Scientist: The target is a CopC domain-containing protein from Paludibacterium: MPRVPLRQLFGAILLLIAHQTVWAHAHPATMVPAANAAVAAPHEVQMRFTEQLEPALSSIEVSDAQGKKVAGSPSAVDSAAPDTMRRPLPTLATGRYTVKWVAVAKDGHRTHGSYTFNVQ

The starting nanobody, numbered sequentially along its chain, is: QVQLVESGGGLVQAGDSLRLSCAASGRTTSSLVVAWFRQAPGKEREFVAAIKLRNGKTYYADSVRGRFTISKDNAKNTVNLRMNSLKSEDTAIYYCAAFYRLDDDDDDSLGDRLYWGQGTQVTVSS

Computed backbone of the complex, before any changes:
């Protein structure tokens, strides 16, 4: 029905709202270890994002293949490079690990996601 | 669905104090963090303060540390921002935000579980 496209005028409003959220959202730019990488046991997870992060609201957590949270110091935003967040790791056993991250930009916009890496 | 309502804004003089309140309606049992942000005219919105509801840990932007106090009022089920020693630079619309995780019901793909209030104006003159 051609008349249904007239309701698409609110699509322009939605695009403006989506435009605002996309501009402010922090996204992963680099990950060390990289997603799906097979690596020797790393000493940290490092993530650099497309925007500076709010340290109070941003975090990285790591879990083993059984879903158990890996021990160690909490993640922190690097004060010298505020787009970068690091999560120190203990000595990891061979296996698959899941990284879950929450990134909050300086203006309060939140993104989150997860990825895996393997320790050989 | 969660709705947030800020109150307590107004016009004051430099050196005065104000108390902002953030009240939530709807499902509030899963909220992890409540924060205040502010946006001054012509500026980007910026972080002010946050409180983790589970353990009461608080966080402050450097520009407000020592002057502002965020707290939870369990009796009224509100989160409050007490603002002391106000400066003209504190003039802004103040927004309450609730960062929400449903660990018991959901997956982490609910990334837009972030609720904002409509804002309350704080104006600090001279």
């Amino acid at each position: 029905m051609p008349r249904v496209p007239l309701r698409q005028l609110f699509g322009a409003i939605l695009l403006l709202i989506a435009h605002q959220t996309v501009w402010a959202h922090a996204h992963p730019a680099t990950m060390v270890p990289a997603a799906n990488a097979a690596v020797a046991a790393p000493h940290e997870v490092q993530m650099r994002f497309t925007e500076q992060l709010e340290p109070a609201l941003s975090s990285i957590e790591v879990s083993d293949a059984q879903g158990k949270k890996v021990a160690g110091s909490p993640s922190a935003v690097d004060s010298a490079a505020p787009d970068t967040m690091r999560r120190p790791l203990p000595t990891l056993a061979t296996g698959r690990y899941t990284v879950k991250w929450v990134a909050v930009a300086k203006d309060g916009h939140r993104t989150h996601g997860s990825y895996t890496f393997n320790v050989q | 669905q969660v709705q947030l309502v800020e109150s307590g804004g107004g016009l004051v003089q430099a050196g005065d104090s104000l108390r902002l309140s953030c009240a939530a309606s709807g499902r509030t049992t899963s909220s992890l963090v409540v924060a205040w942000f502010r946006q001054a005219p012509g500026k980007e919105r910026e972080f002010v303060a946050a409180i983790k509801l589970r353990n009461g840990k608080t966080y402050y932007a450097d520009s407000v540390r020592g002057r502002f106090t965020i707290s939870k009022d369990n009796a009224k089920n509100t989160v409050n921002l007490r603002m002391n020693s106000l400066k003209s630079e504190d003039t802004a619309i103040y927004y309450c935000a609730a960062f929400y995780r449903l660990d018991d019901d959901d997956d982490d793909s609910l990334g837009d579980r972030l609720y904002w209030g409509q804002g309350t104006q704080v104006t600090v003159s001279s």

All the structures and binding changes here are computed predictions rather than experimental observations.

The first design is V33→Y in the binder's CDR1, where the valine only grazes target L57. What happens?

Colleague: Predicted affinity decreases. The tyrosine finds no steady partner, and binder F99 loses target R110, although binder D112 and L114 pick it up. The ring may be too bulky here. The starting design remains the current lead.

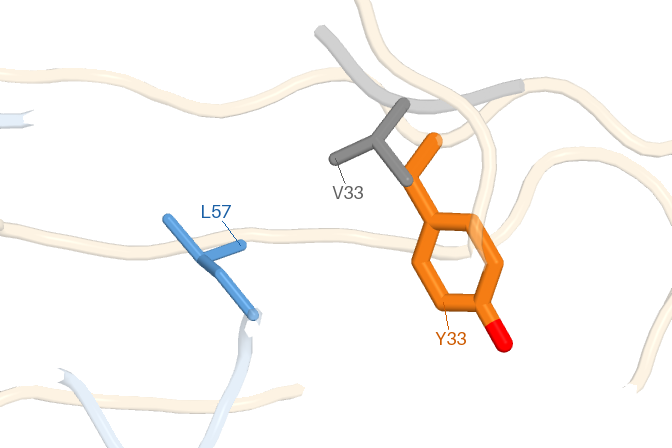
V33→Y near target L57, with the old side chain gray, the new one orange and target residues blue. Here and below, any dashes link polar atoms that lie close in one sampled model; the text counts only contacts that most of the models share.

Scientist: Next is F99→I/L114→M in CDR3. F99 rests against target L57 and R110, while L114 brushes target G108 and R110.

Colleague: This pair is computed to be favorable and becomes the current lead. The pose shifts, with I99 keeping L57 and M114 lying against R110. Binder A35, K52 and Y59 gain contacts along the target's P55–L57 helix. A smaller residue at 99 may let that helix settle closer, though either substitution could be responsible.

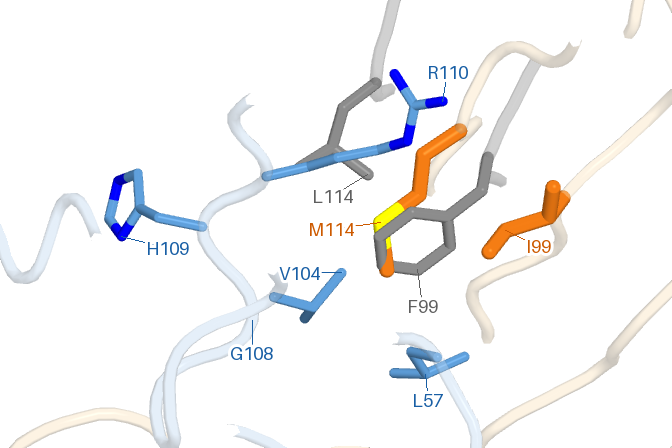
F99→I/L114→M with target L57, V104, G108 and R110.

Scientist: What about A50→Y/L110→Y? A50 in CDR2 hardly reaches target A56, and L110 in CDR3 contacts target K100, H112 and G113.

Colleague: It is predicted to bind far worse. Y50 contacts A56 and L57 and hydrogen-bonds to the A56 backbone, but the helix contacts just gained by binder A35, K52 and Y59 disappear. Y110 also lets go of H112. The added bulk may displace more useful contacts than it makes.

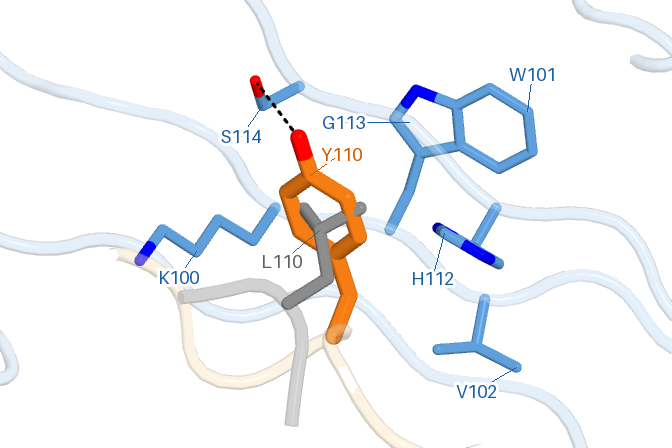
L110→Y with target K100, H112 and G113.

Scientist: And I99→W/S109→D? I99 sits against target L57, and S109 in CDR3 lightly touches target K100.

Colleague: That is computed to be unfavorable. W99 reaches both L57 and R110, while D109 has no lasting contact. The binder moves, and its V33, A35 and F37 all lose L57, although its F47 gains it. The large ring may crowd the hydrophobic cluster around that leucine.

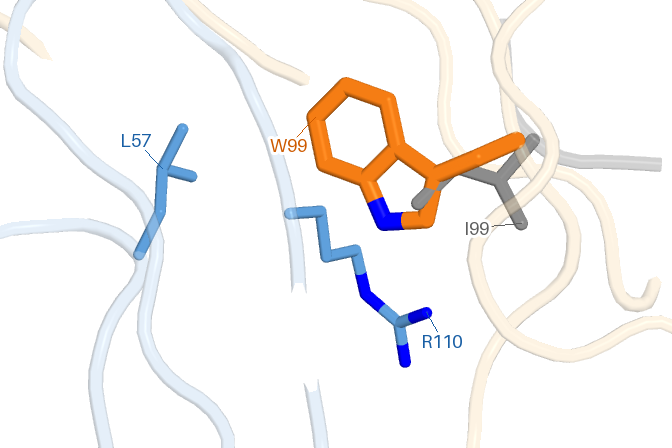
I99→W with target L57 and R110, the old binder overlaid on the new pose.

Scientist: Take V33→F/K52→I. V33 now contacts target L57, and K52 in CDR2 lies against target A56.

Colleague: Predicted affinity decreases sharply. F33 keeps L57, but I52 makes no steady contact, and in the altered pose binder A35 and Y59 lose target L57 and P55, respectively. This fits a poor tolerance for rings at 33, though losing the lysine may matter too.

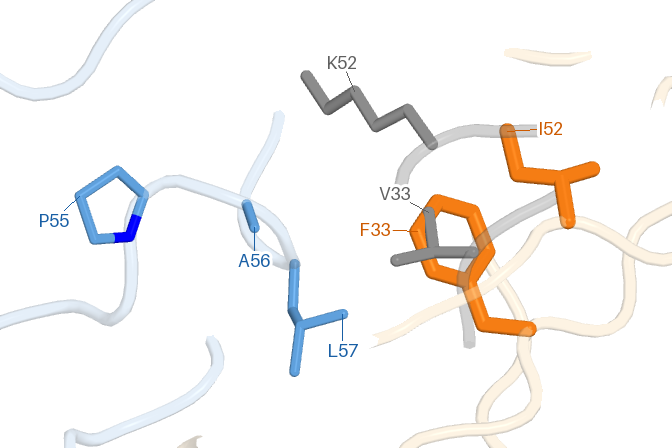
V33→F/K52→I with target P55, A56 and L57.

Scientist: How does V33→T/D107→H fare? The valine touches target L57, and the binder's D107 in CDR3 has no regular partner.

Colleague: It is predicted to be tolerated, with no clear gain, so the current lead stays. T33 holds L57, probably because threonine is shaped much like valine, and H107 just brushes target K69. As the pose changes, binder L102 gains the target's K100–V102 strand while binder L110 loses target K100 and H112.

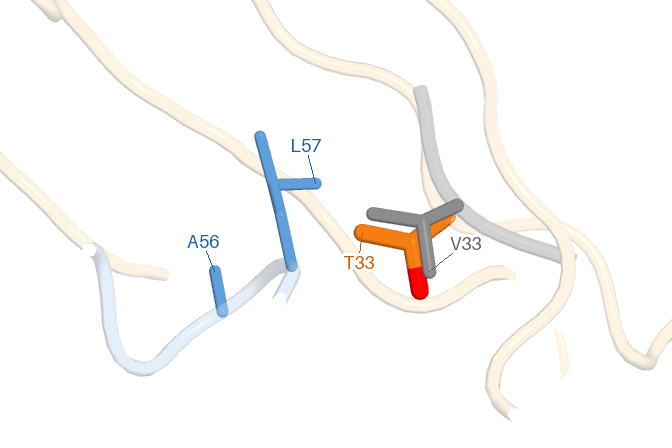
V33→T with target A56 and L57.

Scientist: Then D105→S/D112→T, both in CDR3. D105 has no stable contact, and D112 hydrogen-bonds to target R110 through its backbone.

Colleague: The pair is predicted to be advantageous, and it is the current lead from here. T112 hydrogen-bonds to R110, while S105 has no steady partner. Binder D108 gains a hydrogen bond to target S114, and binder S109 engages target R110 and H112. Removing aspartates from this very acidic loop may ease its internal repulsion and help it lie along the target's strand.

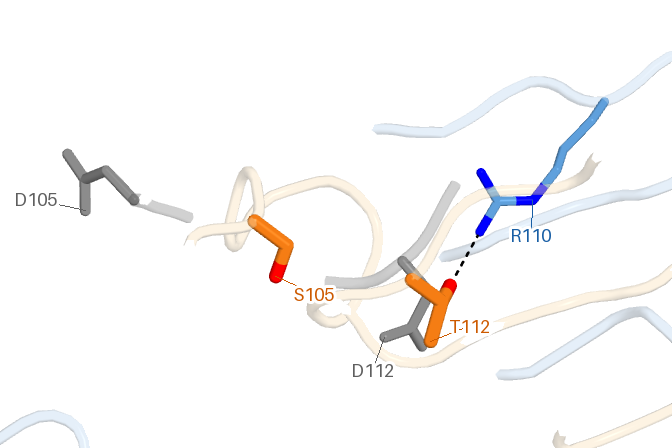
D112→T/D105→S with target R110.

Scientist: What of L53→W/D108→S? L53 in CDR2 has no consistent contact, and D108 makes that hydrogen bond to target S114.

Colleague: Predicted affinity is essentially unchanged, and neither substitution is kept. W53 stays clear of the target, and S108 only skims target E61, K69 and K100. Binder D107 forms a salt bridge with K69, which may offset the lost contacts, including those of binder L110 with target E61 and V102.

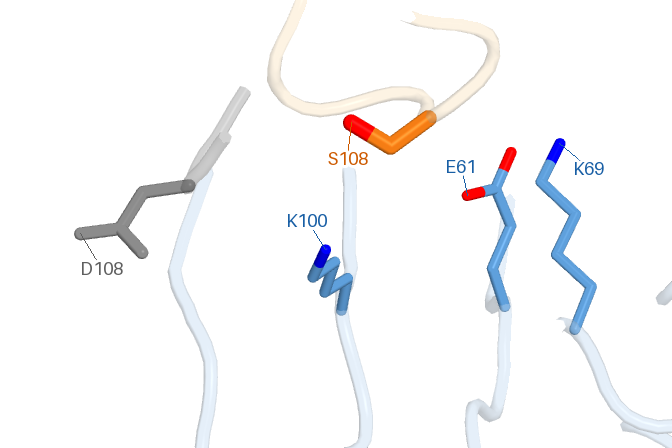
D108→S with target E61, K69 and K100, the old binder overlaid on the new pose.

Scientist: Consider D108→S/M114→K. Again D108 bonds to target S114, and M114 rests against target R110.

Colleague: This is predicted to be severely damaging. The binder cannot be placed with confidence, so there are no contacts to interpret. Since D108→S is tolerated alongside L53→W, the lysine is the likelier cause, as it would put a positive charge beside the target's arginine.

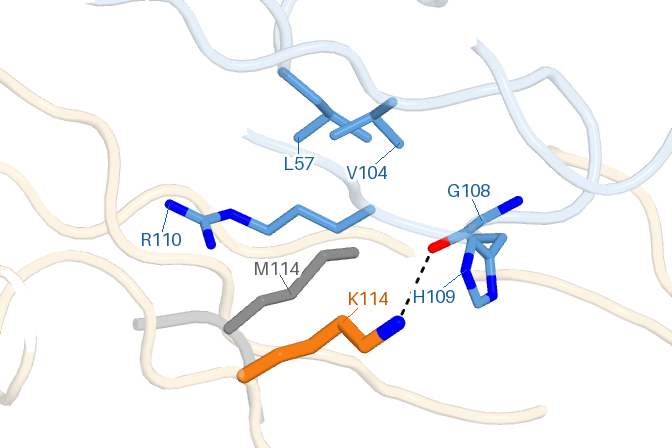
M114→K with target L57, V104, G108 and R110.

Scientist: And Y59→N/D107→E? Y59 in CDR2 covers target P55 and A56, and in the current lead D107 forms a salt bridge with target K100.

Colleague: The design is predicted to bind worse. N59 retains A56 but not P55, and E107 has no steady contact despite keeping the charge. The bond from binder D108 to target S114 also goes. Asparagine probably offers the proline too little surface, and the longer acid may be misplaced for the lysine.

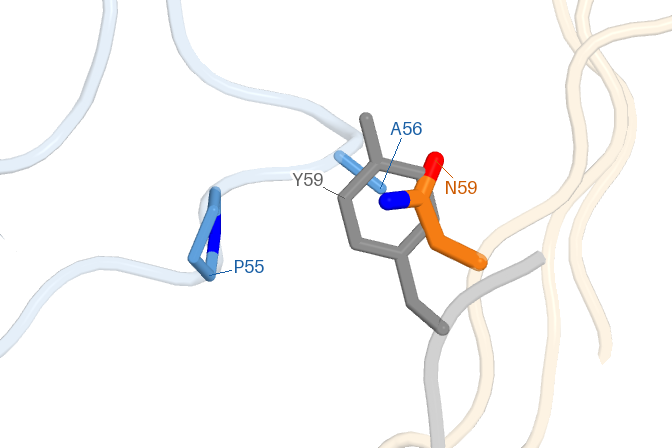
Y59→N with target P55 and A56.

Scientist: Next comes A35→F/I99→V. Both A35 in CDR1 and I99 touch target L57.

Colleague: That is computed to be strongly unfavorable, and no reliable binding arrangement emerges. Phenylalanine could fill the space that L57 needs, and valine could reach it less well, but their effects cannot be separated.

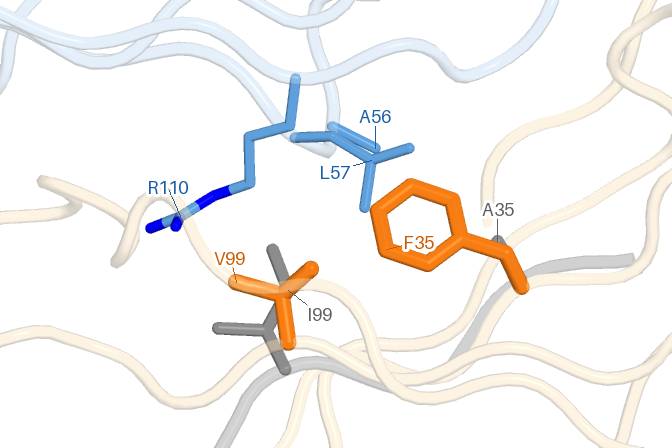
A35→F/I99→V with target A56, L57 and R110, the variant overlaid on the earlier design's pose.

Scientist: What does I99→F/M114→L do? It restores the starting residues where I99 contacts target L57 and M114 contacts target R110.

Colleague: Predicted affinity decreases greatly. F99 touches both target residues and L114 touches R110, but the pose moves, and binder V33, K52 and Y59 lose contacts along the P55–L57 helix. This supports the idea that isoleucine and methionine, as a pair, help seat that helix.

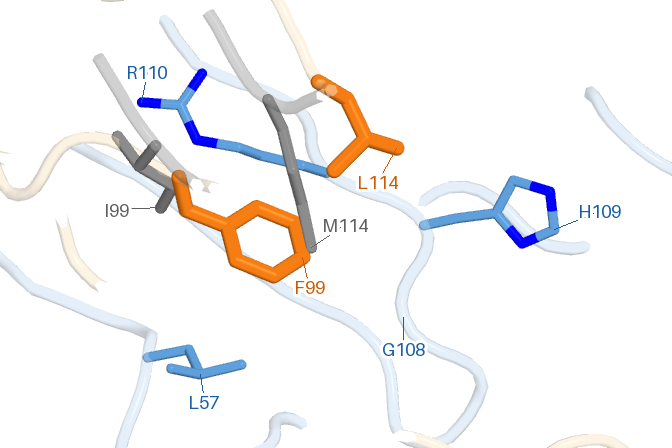
I99→F/M114→L with target L57, G108 and R110, the old binder overlaid on the new pose.

Scientist: How about R113→E alone? This CDR3 arginine makes only glancing contact with target R110.

Colleague: It is predicted to bind better and takes over as the current lead. E113 still only grazes R110, so a direct salt bridge does not explain the gain. The pose shifts: binder V33 gains target A56, I99 gains target R110, and R101 hydrogen-bonds to the target's P55 backbone, while some earlier contacts go. Reversing the charge may relieve repulsion near R110 or reshape the loop.

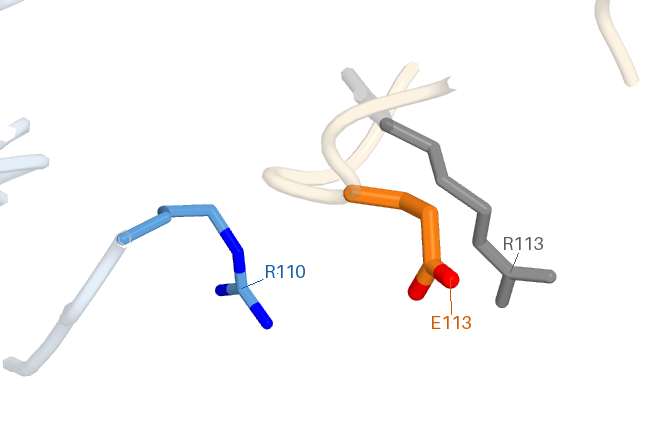
R113→E with target R110.

Scientist: Now D108→S by itself. In the current lead, D108 forms a salt bridge with target K69.

Colleague: Here the substitution is computed to be unfavorable. S108 only brushes target E61, K69 and K100. Binder D107 takes over the salt bridge, but the binder shifts and its I99 loses target L57 and R110. The aspartate seems to anchor this particular pose, which could explain why serine is tolerated in the earlier design with L53→W.

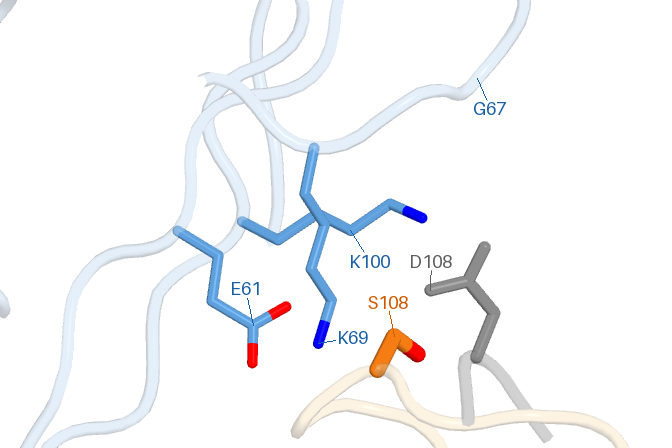
D108→S with target E61, G67, K69 and K100.

Scientist: And S105→N? The serine's backbone now hydrogen-bonds to target K69.

Colleague: It is predicted to be highly damaging. N105 has no steady contact, binder R101 loses its bonds to the backbones of target P55 and S75, and binder L102 leaves target S59. Since the serine binds through its backbone, its small side chain probably matters for loop shape, which fits its replacing aspartate in an earlier improvement.

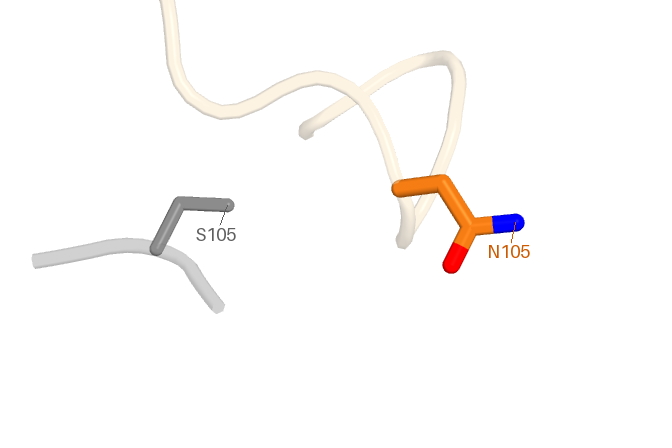
S105→N, the old binder overlaid on the new pose, with no target residue near enough to draw.

Scientist: Which design is best overall?

Colleague: The one carrying F99→I/D105→S/D112→T/R113→E/L114→M. It is predicted to bind far better than the start, with a confidently modelled interface: QVQLVESGGGLVQAGDSLRLSCAASGRTTSSLVVAWFRQAPGKEREFVAAIKLRNGKTYYADSVRGRFTISKDNAKNTVNLRMNSLKSEDTAIYYCAAIYRLDDSDDDSLGTEMYWGQGTQVTVSS

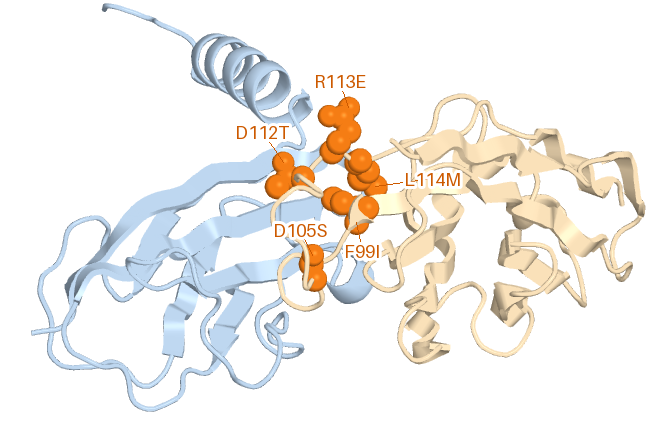
The final complex, with the target pale blue, the binder pale orange and side chains that differ from the start as orange spheres.

Scientist: So what does this target want from a binder?

Colleague: The predictions favor a close hydrophobic fit around target A56 and L57, built from binder V33, A35, F37, Y59 and I99. Positions 33, 35 and 99 appear to suit small or aliphatic side chains, with threonine tolerated at 33. Designs introducing rings at those positions or at 50 are all predicted to bind worse, though most carry a second substitution.

Around target R110, the predictions favor threonine at binder 112 to hydrogen-bond with target R110 and H112, glutamate over arginine at 113, and methionine at 114 against target V104 and R110. In the framework, binder R45 bonds to the target's D107 backbone and W116 covers target G108.

The rest of CDR3 supplies R101 and D103 for hydrogen bonds around target S75, L102 for nonpolar contact with the target's K100–V102 strand, and a small S105 and an acidic D108 to hold target K69. The modelling argues against crowding target L57, placing positive charge near target R110, or disturbing the loop residues that hold target K69.